# Shaping a minibinder for an AraC family regulator

The target is an AraC family transcriptional regulator from Erwiniaceae, and the sequence used here may be just one domain of it. Its binding site is a mostly helical surface, where glutamates and tyrosines lie beside a patch of aliphatic side chains.

Target sequence: MDEEQKLILLCGELLEMPALLQRSDEQKIDVVIEYLREYLSVKPQLEMLAQLVGMSNYHLVRFFIRHTGMPPLQYHIQLRLHHTRDLLRKNVHPLDAAIMLGFYDQSHFINAFRKVMGTTPHHYASQVRSGNHKLPVP

The binder has 73 residues and meets this site mainly through its helices 1 and 4.

Starting sequence: SSAGLSRDQRKLLLLARILRVAGRISEEDYRELVRLVKEKGISKEQFLDAAKRALRRAGNADAFPFLEEAVRQ

Predicted complex (target, then binder):
């Protein structure tokens, strides 16, 4: 690696210093989060999100993890699961809720919901119908 | 107040705000896009045309394909 490449890499590390990069990048990450919330049923395209806010895919993912603790696509799954829970509390059938939120694979939906909520979607829905007040709240 | 805004209007306003936050359009063009959506109730197609003109004025036409995709969703 020549001296110019070493300088570019060092400058990249300095540009990631928290005070300056975090403030500007934080605003961009906040609007990406708003986008994910508005487009719950649409599979997010990382490249599109990055291009809209003027970041590389690499920087978007890294700054998103710094801001939220997880990658953008995983965060979107979390948003879908929380909205699914709300639909189940309104007595929407679990299969209908999964389809409404863009889950194609029933096994993936059940496993993801259980990982986040601590119970299966069917069990959660049956507890809501029976009036059980000890349902998990993440 | 966003109480009277349709889902489509909320999405268009969000896209305009993303372009402003990213520095891809001027503040003047951002305000005009917001006015067109809130006061004139423009269609998705009309928004796309206006936003593309704003992007072109700012030298950011490279964003066109991604804006088109976001508006269509």
């Amino acid at each position: 690696m020549d001296e110019e490449q070493k300088l570019i890499l060092l400058c990249g590390e300095l540009l990631e210093m928290p005070a300056l990069l975090q403030r500007s990048d934080e605003q961009k990450i906040d609007v990406v989060i708003e986008y994910l919330r508005e487009y719950l049923s649409v599979k997010p395209q990382l490249e599109m999100l990055a291009q809209l806010v003027g970041m590389s895919n690499y920087h978007l993912v890294r700054f998103f993890i710094r801001h939220t603790g997880m990658p953008p696509l995983q965060y979107h799954i979390q948003l879908r699961l929380h909205h699914t829970r709300d639909l189940l509390r309104k007595n929407v059938h679990p299969l209908d809720a999964a389809i409404m939120l863009g889950f194609y694979d029933q096994s993936h939906f059940i496993n993801a919901f259980r990982k986040v909520m601590g119970t299966t979607p069917h069990h959660y829905a049956s507890q809501v119908r029976s009036g059980n007040h000890k349902l998990p709240v993440p | 107040s966003s109480a009277g805004l349709s889902r489509d209007q909320r999405k268009l306003l969000l896209l305009a705000r993303i372009l402003r936050v990213a520095g891809r359009i001027s503040e003047e063009d951002y305000r005009e896009l917001v006015r067109l959506v809130k006061e004139k109730g423009i269609s998705k197609e009309q928004f796309l045309d206006a936003a593309k003109r704003a992007l072109r004025r700012a030298g950011n036409a490279d964003a066109f394909p991604f804006l088109e995709e976001a508006v269509r969703q």

All the structures and changes in binding described here come from computation, with nothing measured. Each candidate is made by editing the current lead, the best design so far, and is compared with it.

## Helices 1 and 4 against the target

Binder R10, on helix 1, forms a salt bridge with target E38. What happens when R10F puts an aromatic ring there? The candidate is predicted to bind far worse than the starting design, and it has no reliable placement on the target. Phenylalanine cannot pair with a carboxylate, so the loss of the salt bridge is the likely cause.

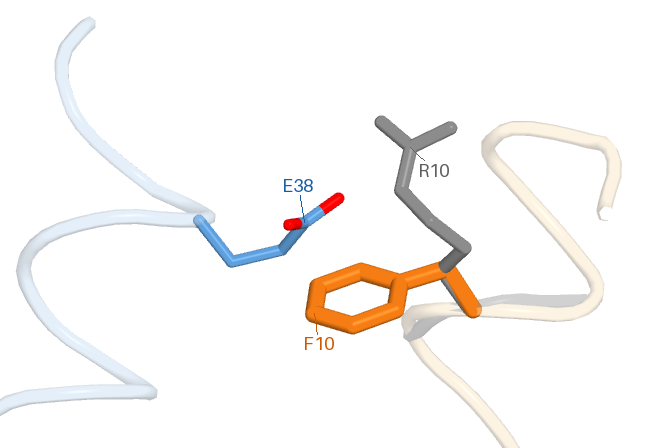
R10F is overlaid on the earlier design's pose beside target E38, with the old side chain gray, the new one orange and the target residue blue. These views use one predicted model apiece and draw its polar contacts as dashes; the text follows the consensus of the predictions, so the two can differ.

On helix 4, binder F66 rests against target M48, Q51 and L52. How does F66L, which trades one hydrophobic side chain for another, compare? It is predicted to diminish binding greatly, leaving the bound arrangement uncertain. Leucine may lack the reach and flat face needed to cover this patch.

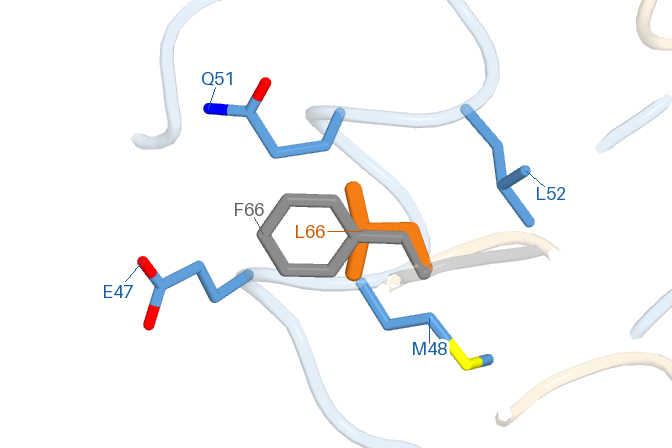
F66L is superimposed on the earlier pose, with target E47, M48, Q51 and L52.

Binder L15, on helix 1, only grazes target Y35 and Y39. What does L15F do? This candidate is predicted to bind better and becomes the current lead. F15 packs against both tyrosines, probably because its larger ring fills space that leucine leaves open. The gain comes despite the loss of packing between binder K11 and target E38, binder I18 and target Y35, and binder Q73 and target Y39.

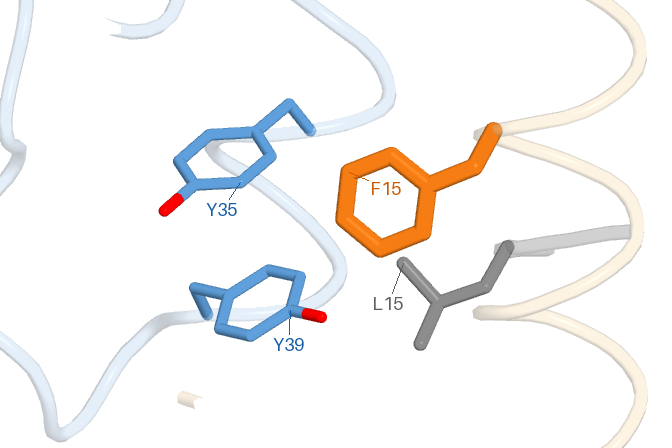
L15F is shown with target Y35 and Y39.

With F15 in place, binder F66 lies against target Q51 and L52. What follows when F66Y adds a hydroxyl to its ring? Predicted binding falls sharply, and no dependable complex emerges, so the edit is dropped. A hydroxyl can be costly to bury without a partner, but there are no contacts to confirm that explanation here.

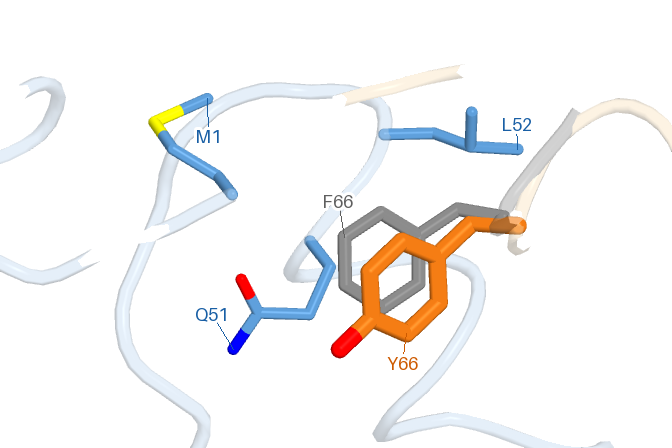
F66Y is laid over the earlier pose, alongside target M1, Q51 and L52.

Binder L14 on helix 1 touches target E34 and Y35, while binder E69 and A70 on helix 4 both touch target M48. How does L14Y+E69R+A70L fare? It is predicted to bind far worse, with no clear position on the target. Two side chains gain bulk at occupied sites and another reverses its charge. Crowding or altered electrostatics could be responsible, and no single edit can be blamed.

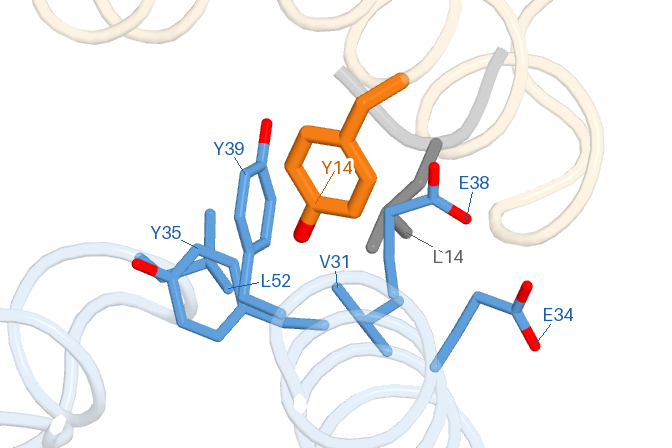
L14Y appears among target V31, E34, Y35, E38, Y39 and L52.

Binder K11 on helix 1 leans on target Y39. On helix 4, binder A61 has no lasting target contact, and F66 meets target Q51 and L52. What comes of K11R+A61P+F66Y? The combination is predicted to boost binding greatly, and all three edits join F15 in the current lead.

R11 packs against target E38 and Y39, forms a salt bridge with E38 and donates a hydrogen bond to its backbone. P61 still has no steady partner on the target, and Y66 lies on target M48 and Q51. Arginine's broad guanidinium group makes an appealing explanation, but the edits arrive together, and proline could also influence how helix 4 sits. Since F66Y alone is predicted to be very harmful, its effect is evidently either outweighed or changed by its companions.

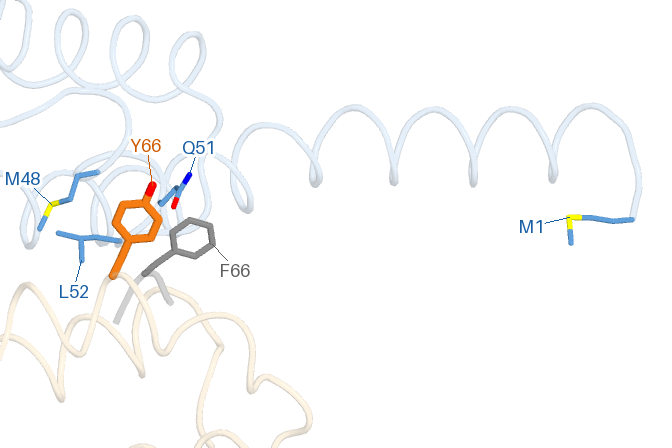
F66Y is drawn with target M1, M48, Q51 and L52.

## Helix 1 and the loop beyond it

Binder F15 still sits against target Y35 and Y39. What if F15L restores the original leucine in this new setting? The candidate is predicted to bind far worse and cannot be placed with confidence. Both directions of the swap thus favor phenylalanine, which supports the idea that the target's tyrosines suit an aromatic partner.

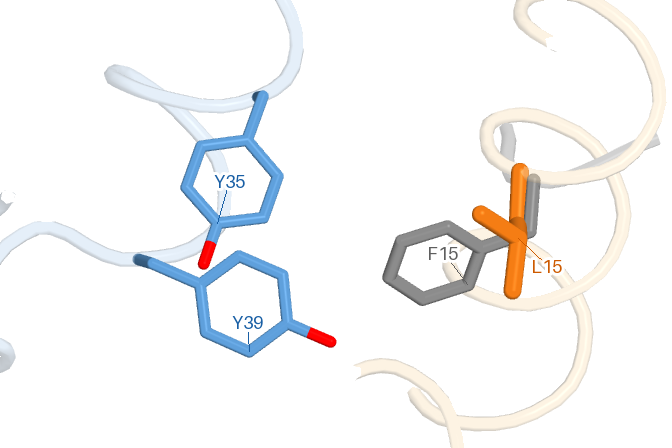
F15L is overlaid on the earlier pose next to target Y35 and Y39.

On helix 1, binder R7 brushes target E38, and binder V21 packs against target Q27, K28 and V31. In the following loop, binder R24 hydrogen-bonds to the backbone of target Q51 and L52. What is the effect of R7Y+V21Q+R24Q? These edits are predicted to diminish binding severely, and the docking becomes uncertain. They remove two positive charges and make a hydrophobic contact polar, any of which might account for the result.

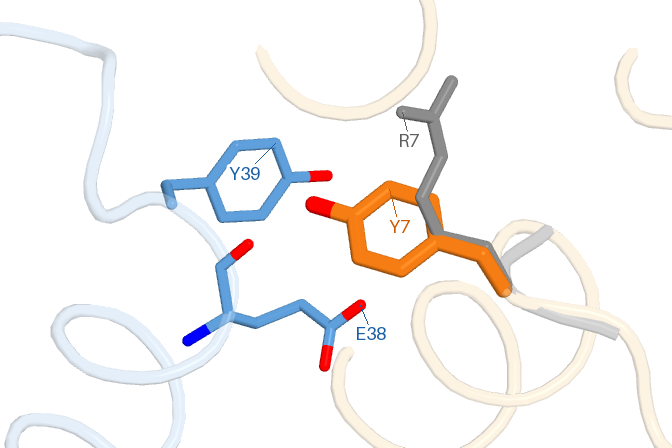
R7Y is superimposed on the earlier pose, with target E38 and Y39.

Binder L14 now touches target E34, Y35 and E38, and binder I18, a turn further along, touches target V31 and L52. Where does L14F+I18V+R24Q lead, changing both along with the loop arginine that holds the target's backbone? It is predicted to bind far worse, without a trustworthy bound structure. Enlarging one side chain while shrinking its neighbor may spoil the fit. R24Q is shared with the previous candidate, but neither isolates it.

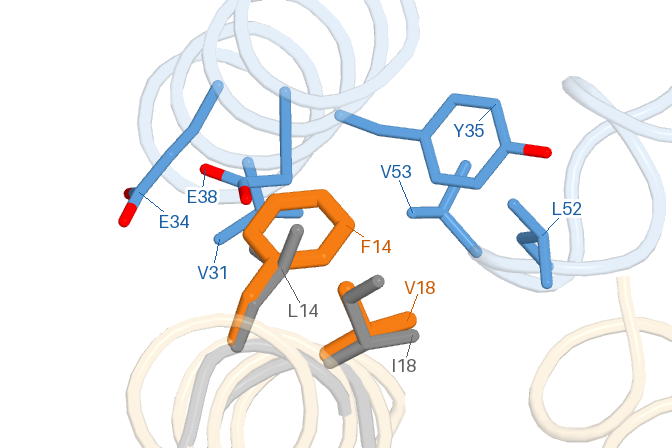
L14F and I18V are laid over the earlier pose among target V31, E34, Y35, E38, L52 and V53.

## The hydrophobic patch and its polar borders

Binder Y66 covers target M48 and Q51. What happens when Y66A cuts it back to a methyl group? Predicted binding is far worse. Alanine scarcely reaches either residue, the binder shifts, and binder R24 loses its hydrogen bond to the backbone of target L52. The large side chain seems to help set the binder's position as well as supplying contact.

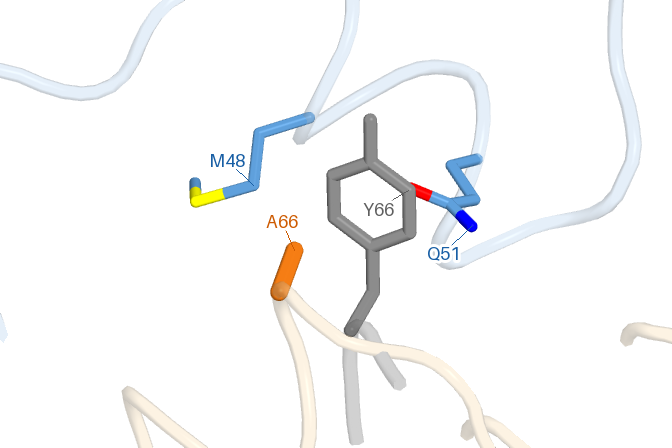
Y66A is shown beside target M48 and Q51.

Binder L14 nestles among target E34, Y35 and E38. How does the same kind of trimming, L14A, play out on helix 1? It is predicted to diminish binding greatly, and no convincing placement remains. Leucine probably fills the space between the tyrosine ring and the nonpolar stems of the glutamates, which alanine is too short to do.

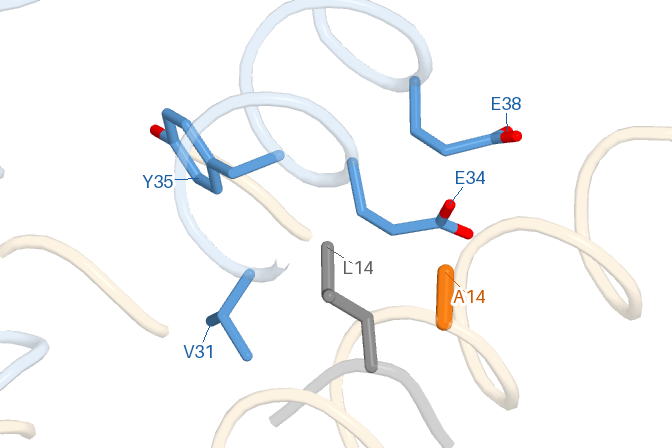
L14A appears with target V31, E34, Y35 and E38.

Near the end of helix 1, binder A22 touches target V53. What does a much larger side chain do there, as in A22Y? The candidate is predicted to bind far worse, and its position on the target is unresolved. The helix likely passes too close to the target to leave room for a ring.

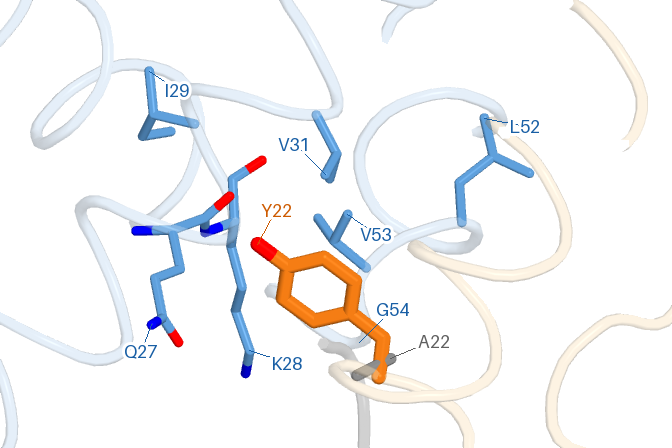
A22Y is overlaid on the earlier pose amid target Q27, K28, I29, V31, L52, V53 and G54.

Binder R10 keeps its salt bridge to target E38, a partner it now shares with binder R11. What is the result of R10N, which is polar but neutral? This edit is predicted to diminish binding steeply, with no reliable complex to inspect. Asparagine and phenylalanine both fare badly here, suggesting that arginine's charge and reach matter even with a second arginine next door.

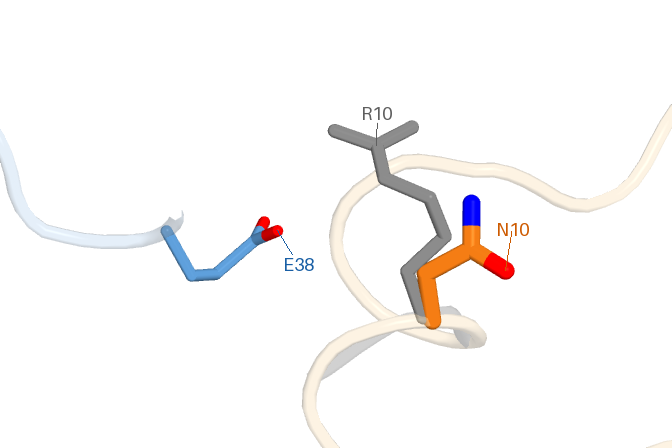
R10N is superimposed on the earlier pose beside target E38.

Back on helix 4, binder Y66 lies across target M48 and Q51. How does Y66K, with its long, flexible chain, compare? It is predicted to bind worse, so tyrosine stays. Lysine keeps the contact with Q51 but loses M48, plausibly because a narrow chain covers less surface than a ring.

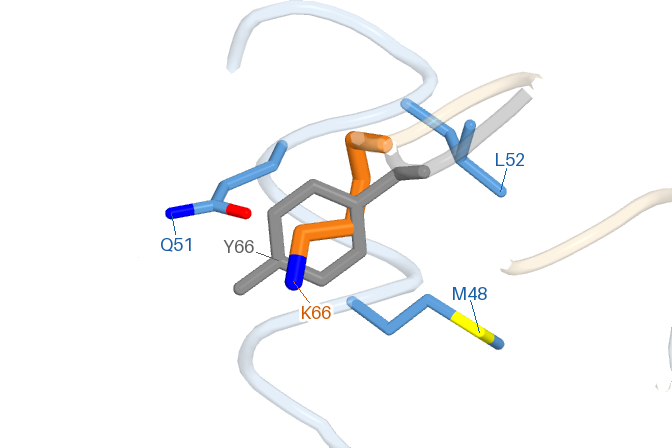
Y66K is drawn with target M48, Q51 and L52.

And what of Y66R, which replaces the same ring over target M48 and Q51 with a different positive side chain? It is predicted to bind about as well, and the current lead keeps Y66. Arginine packs against target M48, Q51 and L52 and hydrogen-bonds to Q51, while binder L14 loses its contact with target E38. The flat guanidinium group may stand in for a ring in a way that lysine, leucine and alanine cannot.

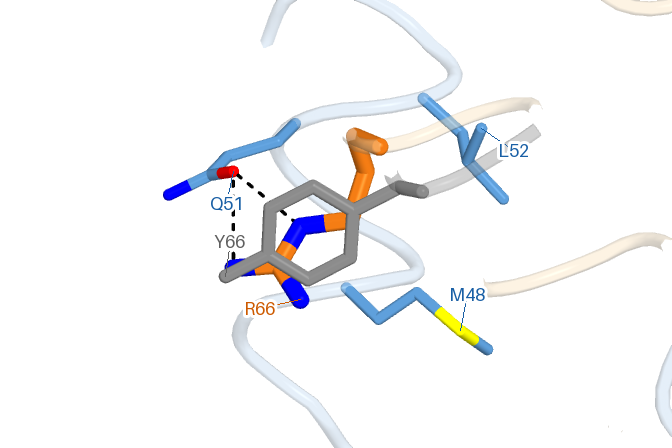
Y66R is shown alongside target M48, Q51 and L52.

Binder R24 reaches from its loop to the backbone of target Q51 and L52. What happens with the hydrophobic replacement R24I? The candidate is predicted to bind far worse and has no well-defined docking. Isoleucine's side chain cannot donate hydrogen bonds, so it presumably gives up an anchor on the carbonyls at the end of the target's helix.

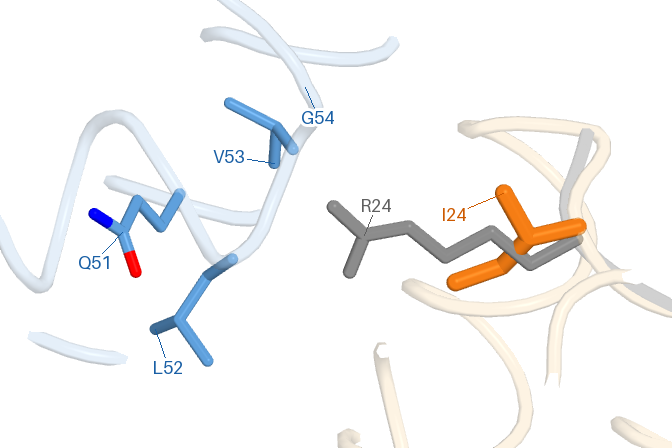
R24I is laid over the earlier pose, with target Q51, L52, V53 and G54.

The methyl group of binder A22 sits against target V53. What if A22G removes it? The edit is predicted to boost binding and is carried into the current lead. G22 only skims target K28, L52 and V53, but binder L19 now packs against target L52, and binder Y66 gains both packing and a hydrogen bond with target E47. Binder R24 gives up its bond to the backbone of target L52.

Glycine usually costs a helix some stability, yet here it may let the surrounding surfaces settle together. That reading also fits the poor prediction for tyrosine at this position.

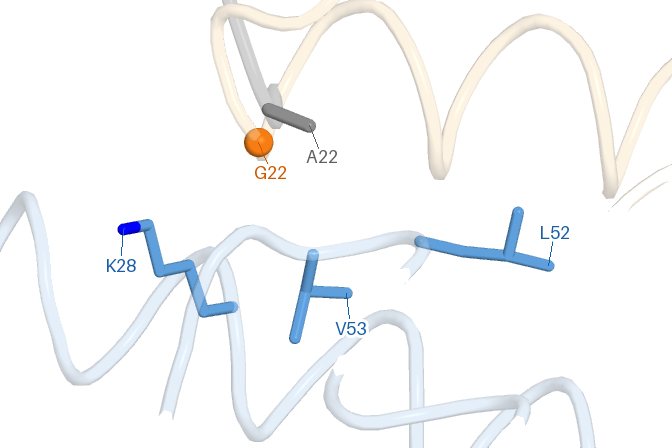
A22G appears beside target K28, L52 and V53.

Binder R11 packs against target E38 and Y39 and engages both the side chain and the backbone of E38. What does R11P do? It is predicted to diminish binding greatly. Proline makes only a glancing contact with Y39, and the binder moves: its L19 and Y66 lose target L52, and its E69 loses target M48. The missing arginine interactions are a likely cause, and proline may also distort helix 1.

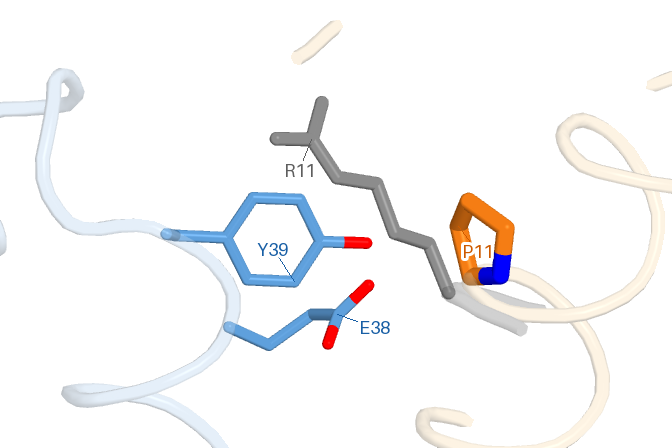
R11P is drawn with target E38 and Y39.

In the current lead, binder Y66 hydrogen-bonds to target E47 and packs against E47, M48, Q51 and L52. How does Y66K fare with G22 present? It is predicted to bind far worse. Lysine touches only M48 and Q51, and packing is lost between binder L19 and target L52, binder E69 and target M48, and binder Q73 and target Y39. The penalty exceeds that of the earlier Y66K, probably because tyrosine now has more interactions to lose.

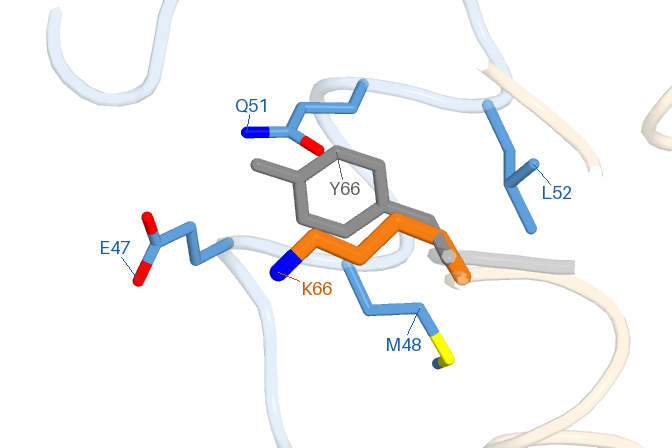
Y66K is shown among target E47, M48, Q51 and L52.

## The interface as a whole

The best design overall carries K11R+L15F+A22G+A61P+F66Y. It is predicted to bind far better than the starting design, and its interface is modelled with confidence.

Final sequence: SSAGLSRDQRRLLLFARILRVGGRISEEDYRELVRLVKEKGISKEQFLDAAKRALRRAGNPDAFPYLEEAVRQ

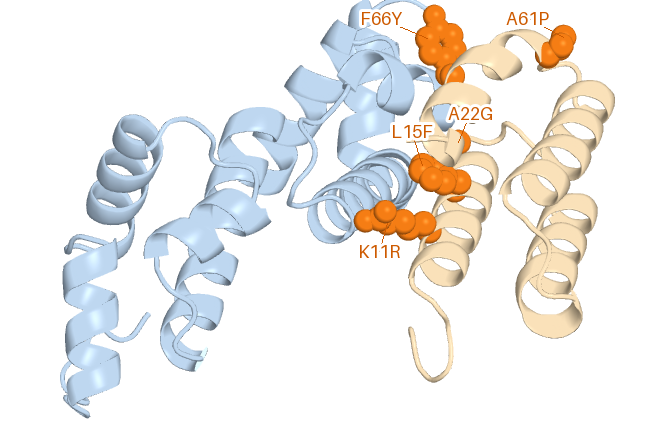
The whole final complex is shown with the target pale blue, the binder pale orange and the side chains that differ from the start as orange spheres.

What, then, does this target want from a binder? Along helix 1, the predictions favor arginines facing the target's glutamates, with binder R10 and R11 both engaging target E38. Beside them they favor a leucine at binder position 14 and a phenylalanine at 15, the latter against target Y35 and Y39. Binder R17 pairs with target E34, and binder I18, L19 and V21 extend the hydrophobic contact, though none of these is tested alone. Binder position 22 does best with glycine, and position 24 with an arginine that can hydrogen-bond to the target's backbone.

On helix 4, the predictions favor a large side chain with a flat end at binder position 66, lying over target M48, Q51 and L52. Tyrosine serves in the final design, where it also reaches target E47, and arginine matches it in an earlier lead. The setting matters, since tyrosine does far worse than phenylalanine before R11 and P61 are present.

The predictions argue against replacing the binder's arginines at 10, 11 or 24 with the neutral residues tried, against shrinking its side chains at 14, 15 or 66, and against lysine at 66 or bulk at 22.